The nanobody covers a surface of a bacterial DUF493 domain-containing protein that runs from the N-terminal helix, through a loop and onto the neighboring β-strands, and also takes in a later helix and the C-terminal tail. Much of this surface is hydrophobic, with charged side chains at its margins.

Target sequence: MDEKKLNQLKAVLDETMEWPSPYVFKFIVPVDQKESLIALVGDADVSFRPSKKGNYMSITVKKHLQSSEDVITIYLRVSSIEGIISL

Starting nanobody: QVQLVESGGGLVQPGGSLRLSCAASGITIDDAYMGWYRQAPGKQRELVARSHTGLSPTYADSVKGRFTISRDNDKSTVYLQMNSLKPEDTAVYYCNILSIRGGYEHVVSSWGQGTQVTVSS

Modelled complex:
């Protein structure tokens, strides 16, 4: 987790986005972490696509957010998932 | 190098229409937020419309029902159709790309040079 890059993202979001706004996150998680991700992102439109080998899932999360802080909060929450890749 | 080139601005009478184009080079727009912004003299730049693949477009309240954002990912181009134009729509219109890859690891934000839209009787 890179706090400097999270702060850079927040600054760009504050410059370019108006809130509330829909926002898209994309993740790759191990298959056994699917339910953990769902719990951590909260109320959202979540869709899944398994990898070719079936070991991982590609997950798209569409969530209506109130601020750039909410974006940062989601990244911080999901960072606890071992093996997660943010896209 | 990322470049955005706006075109389609001009002088139009109230009630008229214009279509703006923003062509991106050096980056794909498939998973990027593409937005139109405008800045009138003495005012802050404001969001007009934003597009992302898979999301419904976002519009400023002042343009809802009159403006439509669309995109052609194969041409790396985003459009703004402006109908029922009013004098208060007069501004420089800017295109912006916000590309977020690898989560927050690679954030690109780039602006076009702007295109003038003037609505005057």
């Amino acid at each position: 987790m890179d706090e400097k890059k999270l702060n850079q993202l927040k600054a760009v979001l504050d410059e370019t986005m108006e809130w509330p706004s829909p926002y898209v996150f994309k993740f790759i998680v191990p298959v056994d972490q699917k339910e953990s991700l769902i719990a951590l992102v909260g109320d959202a439109d979540v869709s899944f696509r398994p990898s070719k080998k079936g070991n991982y899932m590609s997950i798209t999360v569409k969530k209506h957010l109130q601020s750039s802080e909410d974006v940062i909060t989601i990244y911080l929450r999901v960072s606890s998932i071992e093996g997660i890749i943010s896209l | 190098q990322v470049q955005l080139v706006e075109s389609g601005g001009g002088l139009v009478q109230p009630g008229g229409s214009l279509r703006l184009s923003c062509a991106a080079s050096g980056i794909t727009i498939d998973d990027a937020y593409m937005g139109w912004y405008r800045q009138a003299p003495g005012k802050q730049r404001e969001l007009v419309a934003r597009s992302h693949t898979g999301l419904s477009p976002t519009y400023a309240d002042s343009v809802k029902g009159r403006f439509t954002i669309s995109r052609d990912n194969d041409k790396s181009t985003v459009y703004l159709q402006m109908n029922s134009l009013k004098p208060e729509d007069t501004a420089v219109y800017y295109c912006n790309i916000l590309s977020i890859r690898g989560g927050y690891e690679h954030v690109v934000s780039s602006w076009g040079q702007g295109t003038q839209v003037t609505v005057s009787s």

Residues are numbered sequentially along each chain, without an antibody numbering scheme. In the starting complex, CDR1 and CDR2 face the target's strands around Y23, V24 and K26. Framework residues meet the target's E15, T16 and E18, and CDR3 lies between its N-terminal helix and its tail.

Every structure described here is a model, and every gain, loss or lack of change is estimated by computation rather than measured. In each round a script mutates the working design, meaning the best design so far, and the variant is compared with it. Mutations are always in the binder.

Round 1 tests L55V/E105P. L55 in CDR2 rests against the target's P22, V24 and K62, while E105 in CDR3 forms a salt bridge and a backbone hydrogen bond with the target's K5. Predicted affinity decreases sharply, and the starting design stays. The variant has no reliable binding pose. Valine shortens the hydrophobic reach and proline removes both a charge and a backbone NH, so either could be responsible.

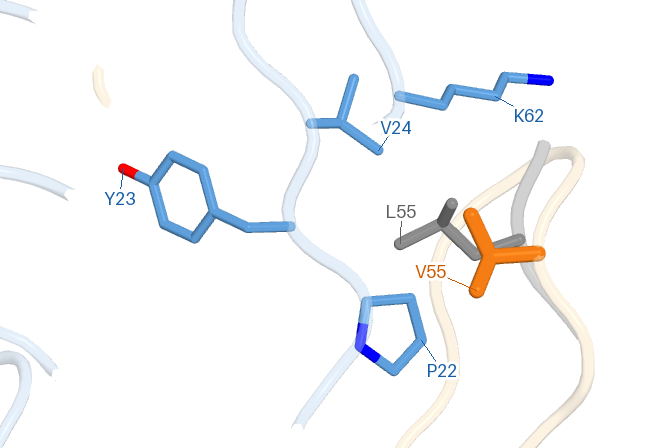
L55V beside target P22, Y23, V24 and K62, with the old side chain gray, the new one orange and target residues blue. Only one of the repeated predictions is pictured each time, with dashes for its possible hydrogen bonds; only those that persist from model to model count as bonds in the text.

Round 2 introduces T58S/G103S. T58 in CDR2 only grazes the target's P22, and G103 in CDR3 makes backbone hydrogen bonds with the target's S86 and L87. The variant comes out behind in the prediction and is dropped. S58 has no lasting contact, while S103 touches the target's Y75 and hydrogen-bonds to S86. Losing glycine's backbone pairing may outweigh these gains, though T58S could also contribute.

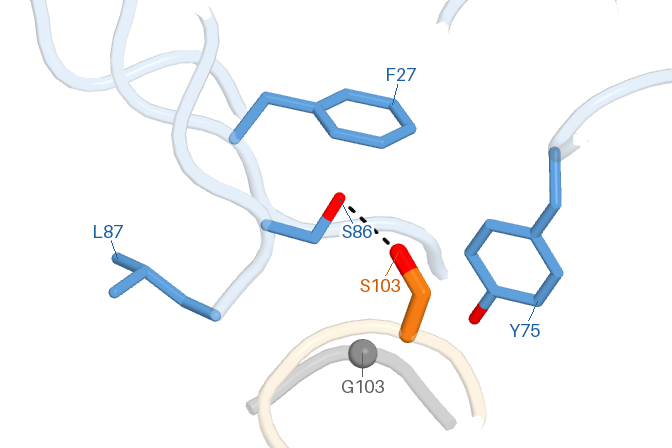
G103S with target F27, Y75, S86 and L87.

Round 3 combines Y33W/S109M. Y33 in CDR1 lies against the target's Y23 and hydrogen-bonds to the backbone of V24, and S109 in CDR3 brushes the target's V12 and T16. Predicted affinity increases, and both mutations enter the working design. W33 gives up the hydrogen bond but spans the target's M17 and Y23, and M109 settles against V12 and T16. Both plausibly bury more nonpolar surface, but their shares cannot be separated.

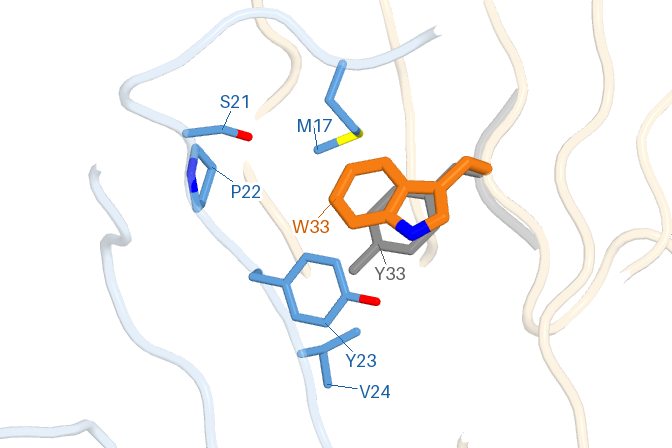
Y33W with target M17, S21, P22, Y23 and V24.

Round 4 makes I100F/R101I in CDR3. I100 contacts the target's L9, and R101 is at the fringe of its L87. The predicted effect is strongly negative, so neither is kept. F100 still meets L9, and I101 finds no steady partner. Elsewhere, the binder loses its backbone bond to L87, its salt bridge to K5 and V107's contact with V12, which suggests that the loop is displaced.

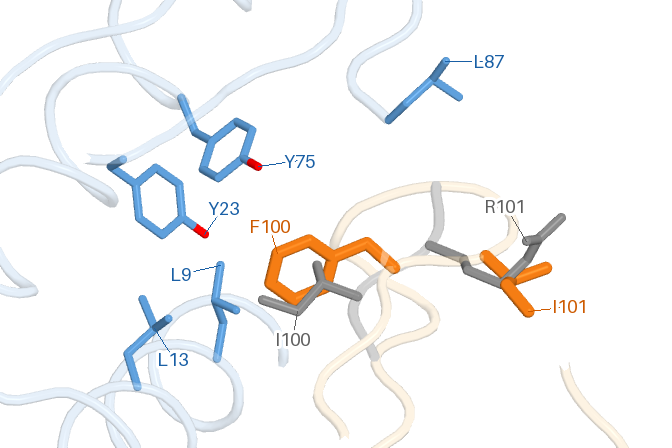
I100F/R101I with target L9, L13, Y23, Y75 and L87.

Round 5 tests G54Q/G103F. Both glycines interact through their backbones, G54 in CDR2 with the target's K62 and G103 with its S86 and L87. The variant outperforms the working design in silico and replaces it. Q54 keeps the K62 bond and adds contact with the target's V24 and T60. F103 sits in a pocket formed by the target's F27, Y75, V78, S79, I84 and S86, while the binder's G102 takes over backbone pairing with S86. Filling this largely hydrophobic pocket is a likely benefit, although Q54 may share the credit.

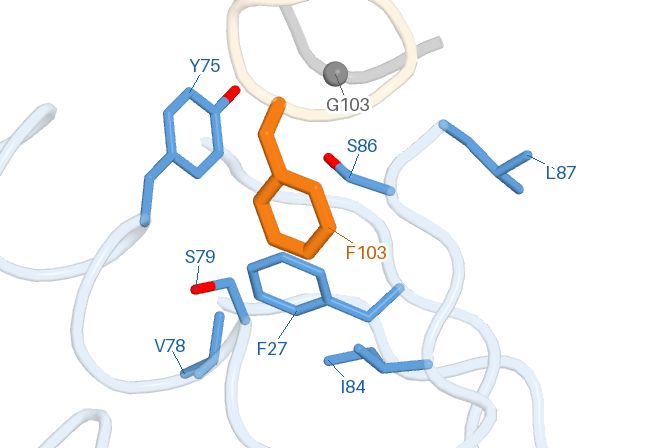
G103F with target F27, Y75, V78, S79, I84, S86 and L87.

Round 6 makes the single CDR3 mutation Y104V, replacing a ring that lies along the target's K5, L6 and L9. Predicted affinity is essentially unchanged, and Y104 stays. Valine touches the same helix residues, and the binder's F103 picks up the target's M1. A small nonpolar side chain apparently supplies about as much here as tyrosine does.

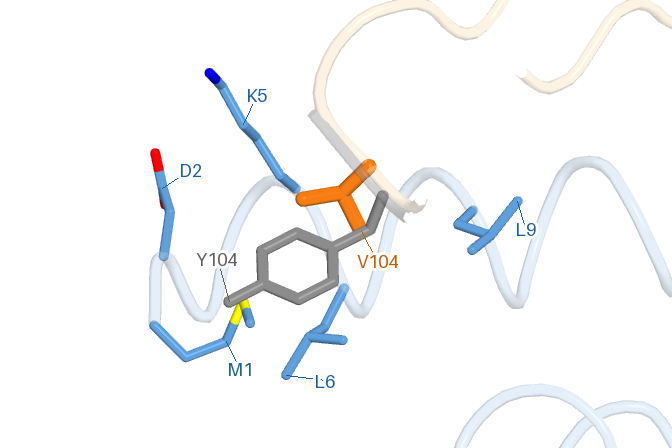
Y104V with target M1, D2, K5, L6 and L9.

Round 7 pairs D31N/Y104H. D31 in CDR1 forms a salt bridge with the target's K26, and Y104 covers its K5, L6 and L9. This design comes out far behind in the prediction and is discarded. N31 only skims K26, H104 only skims K5, and the binder's E105 loses its salt bridge. Removing a complementary charge and placing a more polar ring against leucines could both be costly.

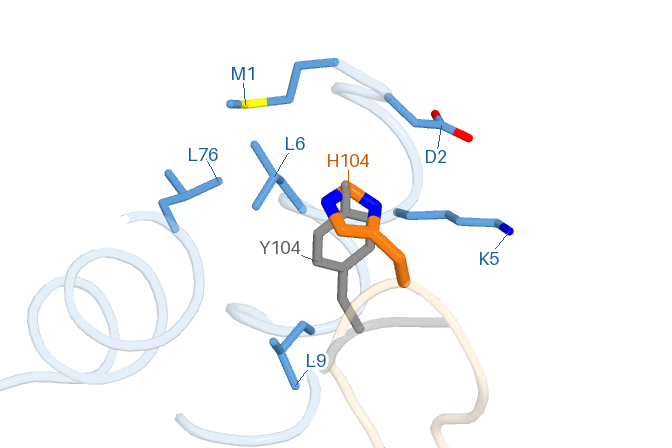
Y104H with target M1, D2, K5, L6, L9 and L76.

Round 8 introduces N96G/F103Y. N96, at the base of CDR3, has marginal contact with the target's T16, while F103 occupies the pocket around its F27 and Y75. Predicted affinity decreases steeply, leaving the working design as it is. No dependable pose emerges, so contacts cannot explain the result. The pocket may not accommodate a hydroxyl, or glycine may loosen the base of the loop.

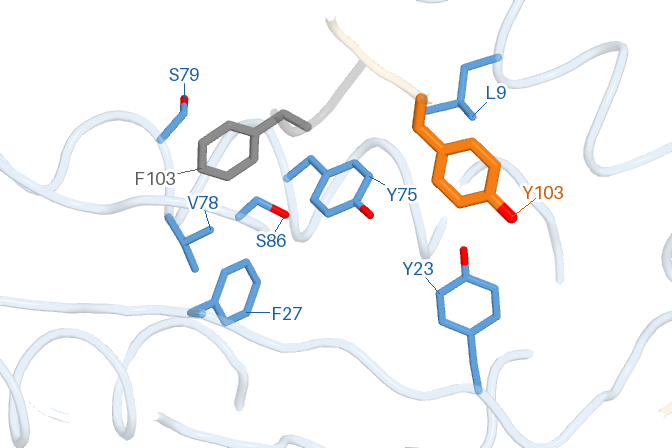
F103Y, laid onto the earlier design's pose, with target L9, Y23, F27, Y75, V78, S79 and S86.

Round 9 tests W33V/Q54S. W33 lies across the target's M17 and Y23, and Q54 touches its V24 and T60 while bonding to K62 through the backbone. The variant underperforms by a wide margin in silico and is not retained. Its placement on the target is uncertain. Both replacements are smaller, so reduced coverage of the strand region is a plausible cause.

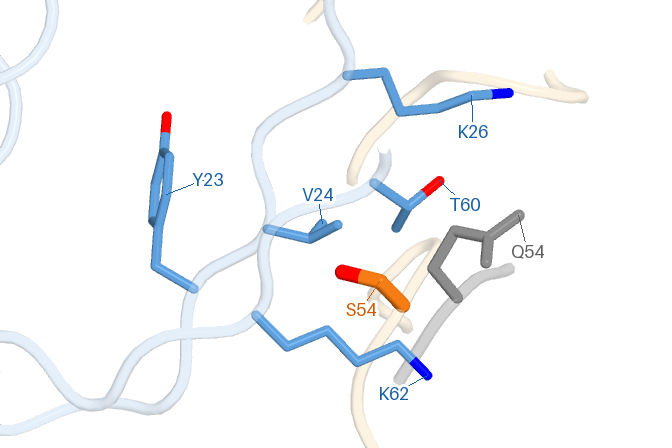
Q54S, laid onto the earlier design's pose, with target Y23, V24, K26, T60 and K62.

Round 10 makes F103I/Y104F, changing the residue in the target's pocket and its neighbor along the target's K5, L6 and L9. The predicted effect is large and negative, and both are rejected. I103 meets the target's L6, Y75 and L76 instead of reaching F27, V78 and I84. F104 keeps K5 and L6, but the salt bridge to K5 disappears. Hydrophobicity alone may not suffice at position 103, since branched isoleucine lacks the reach of a phenyl ring.

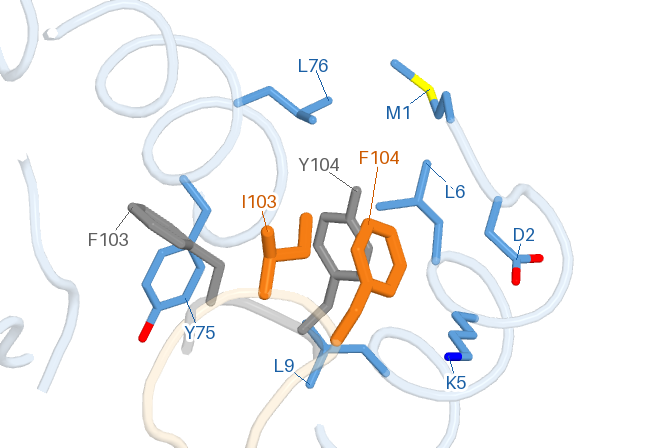
F103I/Y104F with target M1, D2, K5, L6, L9, Y75 and L76.

Round 11 combines G102S/F103S. G102 pairs with the backbone of the target's S86, next to the pocket that holds F103. Predicted affinity decreases greatly, and the working design is unchanged. S102 preserves the backbone bond, while S103 touches the target's Y75 and adds hydrogen bonds to S86. These polar contacts seem a poor exchange for a filled pocket, though an effect of S102 is not excluded.

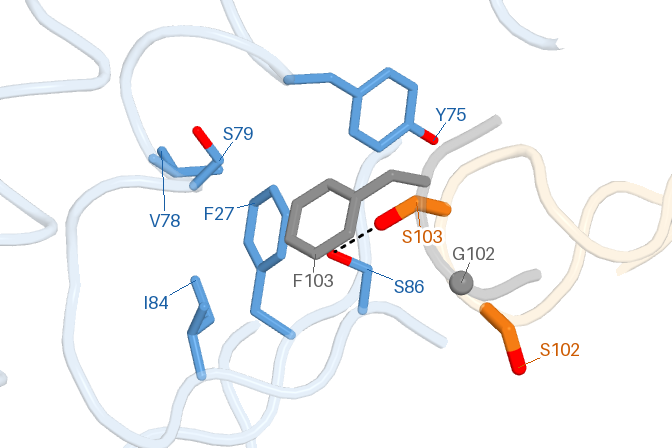
G102S/F103S with target F27, Y75, V78, S79, I84 and S86.

Round 12 tests L55Y/I100F. L55 now nestles among the target's P22, Y23, V24 and K62, and I100 contacts its L9 and Y75. In the prediction the pair comes out far behind, and it is set aside. No trustworthy complex is obtained. Aromatic rings may be too bulky at these sites, as round 4 also hints for position 100.

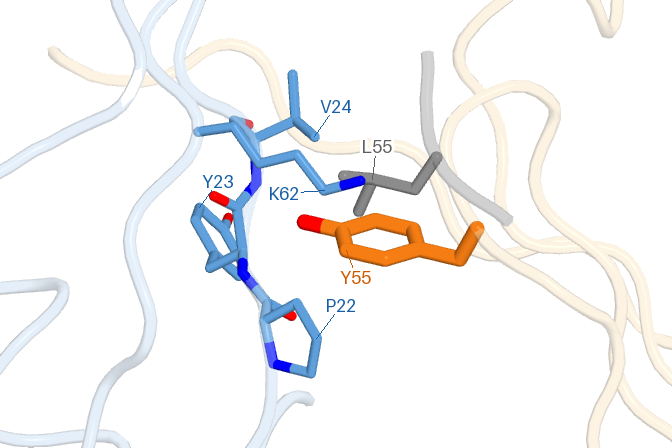
L55Y with target P22, Y23, V24 and K62.

Round 13 makes L55R alone, at the same site among the target's P22, Y23, V24 and K62. The predicted effect is severely negative, so leucine remains. This single change is enough to leave the pose undefined. Arginine would put a positive charge on a mostly nonpolar patch beside K62. Together with the valine and tyrosine variants, this suggests that both the size and the character of leucine suit the site.

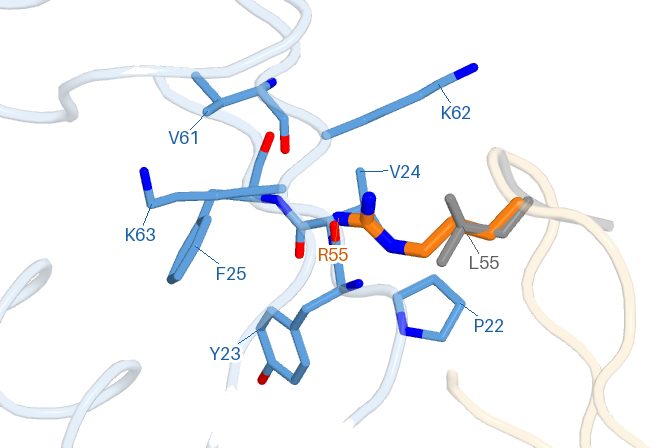
L55R, laid onto the earlier design's pose, with target P22, Y23, V24, F25, V61, K62 and K63.

Round 14 introduces R50F in CDR2. R50 hydrogen-bonds to the backbone of the target's T16 and leans on T16 and M17. The variant underperforms in silico and is not carried forward. F50 retains only M17, and the distant salt bridge between the binder's E105 and the target's K5 is also lost. A phenyl ring cannot donate a hydrogen bond, which probably accounts for part of the decline.

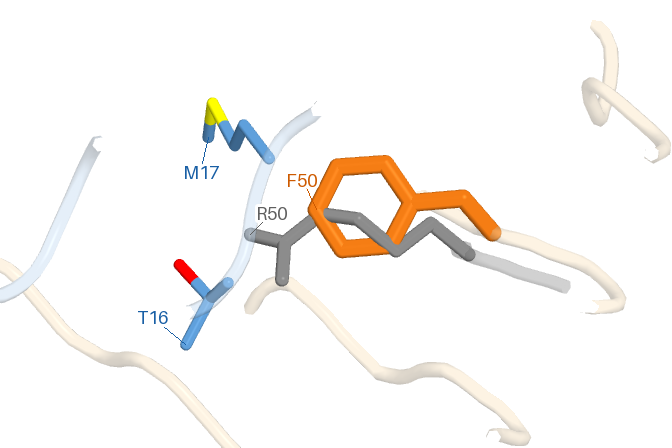
R50F with target T16 and M17.

Round 15 tests I100T, where isoleucine sits against the target's L9 and Y75. Predicted affinity decreases, and I100 is retained. Threonine makes only faint contact with the target's L9, Y23, Y75 and L87, and a new hydrogen bond from the binder's R50 to the target's S21 does not compensate. The smaller, more polar side chain probably underfills this hydrophobic site.

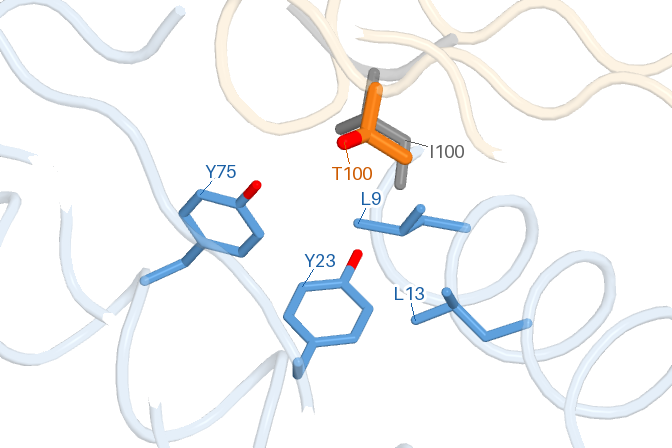
I100T with target L9, L13, Y23 and Y75.

Round 16 pairs F103N/Y104F. F103 fills the pocket lined by the target's F27, Y75 and V78, and Y104 runs along its K5, L6 and L9. The variant underperforms heavily in silico and is dropped. N103 makes little contact with the pocket walls, and F104 shifts to L6, L9 and Y75. The binder's E105 trades its salt bridge with K5 for a backbone hydrogen bond. An amide likely suits the pocket poorly, although Y104F is not tested alone.

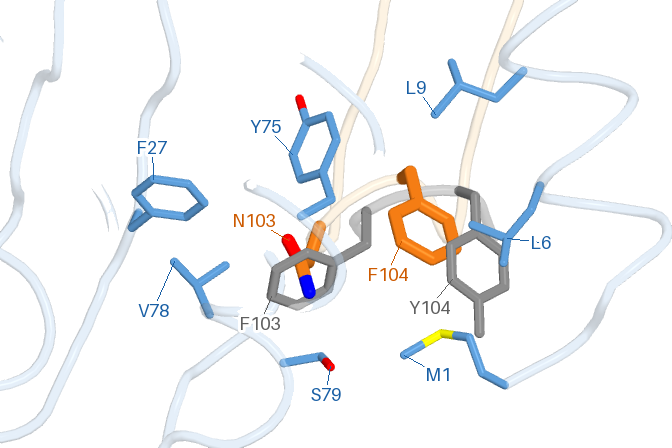
F103N/Y104F with target M1, L6, L9, F27, Y75, V78 and S79.

Round 17 makes Y104W, again replacing the tyrosine along the target's K5, L6 and L9. The predicted effect is positive, and this becomes the working design. W104 keeps K5 and L6, leaves L9, and gains the target's M1, Y75, L76 and S79. The larger indole appears to bridge the two helices, covering surface that neither tyrosine nor valine reaches in this setting.

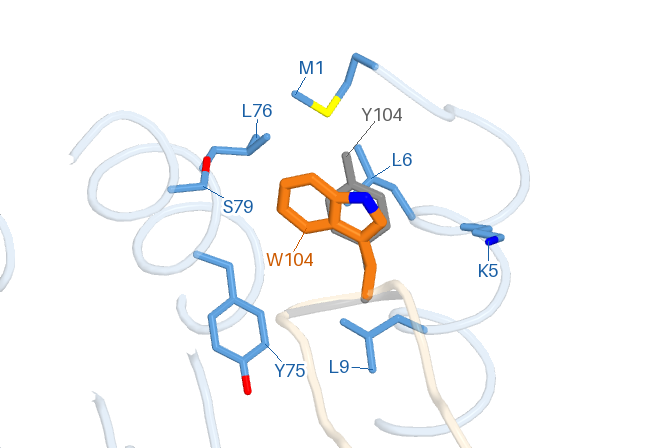
Y104W with target M1, K5, L6, L9, Y75, L76 and S79.

Round 18 tests Q54L/W104V. Q54 touches the target's V24 and bonds to K62 through its backbone, while W104 spans the two helices. The variant comes out behind in the prediction, so Q54 and W104 stay. L54 preserves its predecessor's contacts and adds the target's K26. V104 reaches only K5, L6 and L9, and the binder's F103 slips away from the target's F27 and V78. Losing the tryptophan is the likelier cause, given rounds 6 and 17, but Q54L is not isolated.

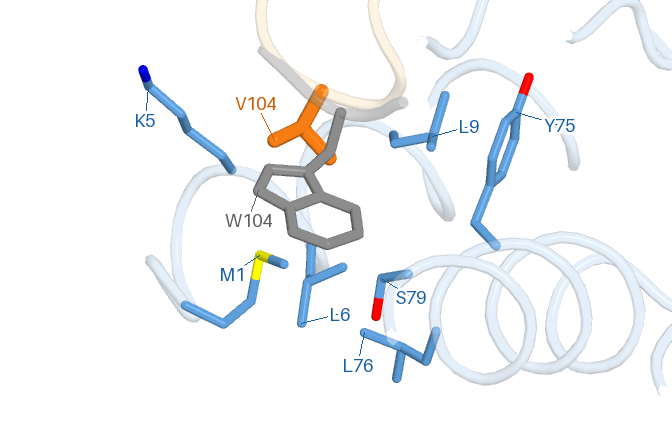
W104V with target M1, K5, L6, L9, Y75, L76 and S79.

Round 19 introduces F103G/E105Q, at the pocket residue and the salt-bridge partner of the target's K5. Predicted affinity decreases substantially, and neither mutation is adopted. G103 only grazes the target's S86 and L87, and Q105 touches K5 without a charge pair. The binder also loses R45's salt bridge to E15 and R50's bond to T16, suggesting that a vacant pocket, a missing charge or both unsettle the wider interface.

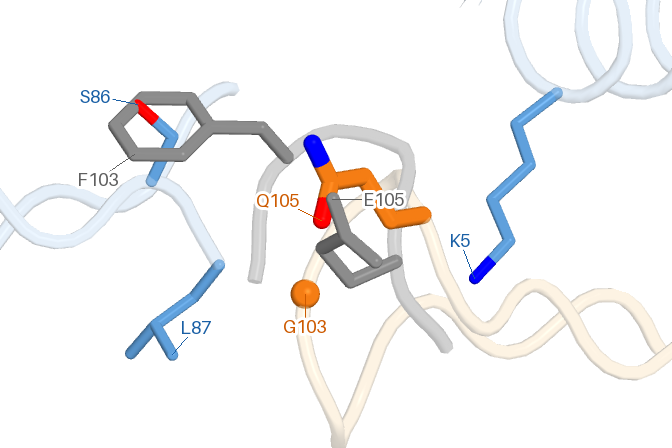
F103G/E105Q, with the old binder laid onto the new pose, beside target K5, S86 and L87.

The best design overall is the one from round 17, carrying Y33W/G54Q/G103F/Y104W/S109M. It comes out far ahead of the starting nanobody in the prediction, and its interface is modelled with confidence.

Final nanobody: QVQLVESGGGLVQPGGSLRLSCAASGITIDDAWMGWYRQAPGKQRELVARSHTQLSPTYADSVKGRFTISRDNDKSTVYLQMNSLKPEDTAVYYCNILSIRGFWEHVVMSWGQGTQVTVSS

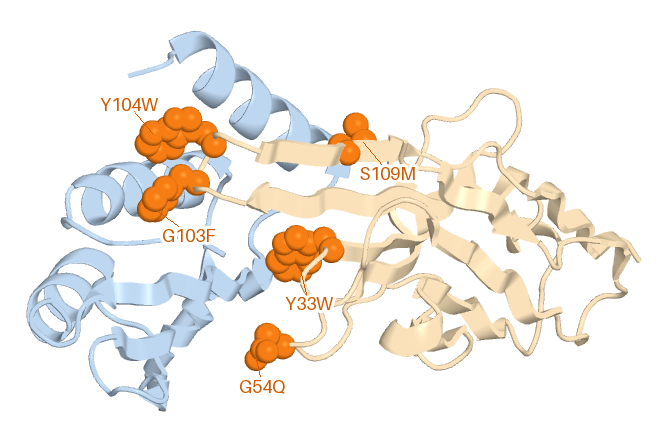
The whole final complex, with the target pale blue, the binder pale orange and side chains that differ from the start as orange spheres.

For this target, the predictions favor a CDR3 that presents two adjacent aromatic residues. Phenylalanine at binder position 103 fills the pocket around the target's F27, Y75, V78 and I84, and tryptophan at 104 bridges the helices from M1 and L6 to Y75 and L76. Every variant that replaces F103 fares far worse, although each also carries a second mutation. Medium-sized aliphatic side chains are preferred at binder positions 55 and 100, with leucine against the target's P22, Y23 and V24 and isoleucine against L9 and Y75. The binder's W33, M109 and Q54 extend coverage over the target's M17, V12 and V24, but are supported only as members of pairs.

Around these nonpolar contacts, the predictions favor keeping the binder's R50 as a donor to the target's T16 backbone and retaining backbone pairing with its S86. The favored designs also keep salt bridges from the binder's D31, R45 and E105 to the target's K26, E15 and K5, though none is tested alone. The changes to avoid are small, polar or branched residues at position 103, a positive charge at 55 and a small polar residue at 100. Aromatic bulk at 55 or 100, histidine at 104 and removal of the acidic charges at 31 or 105 also appear only in disfavored combinations.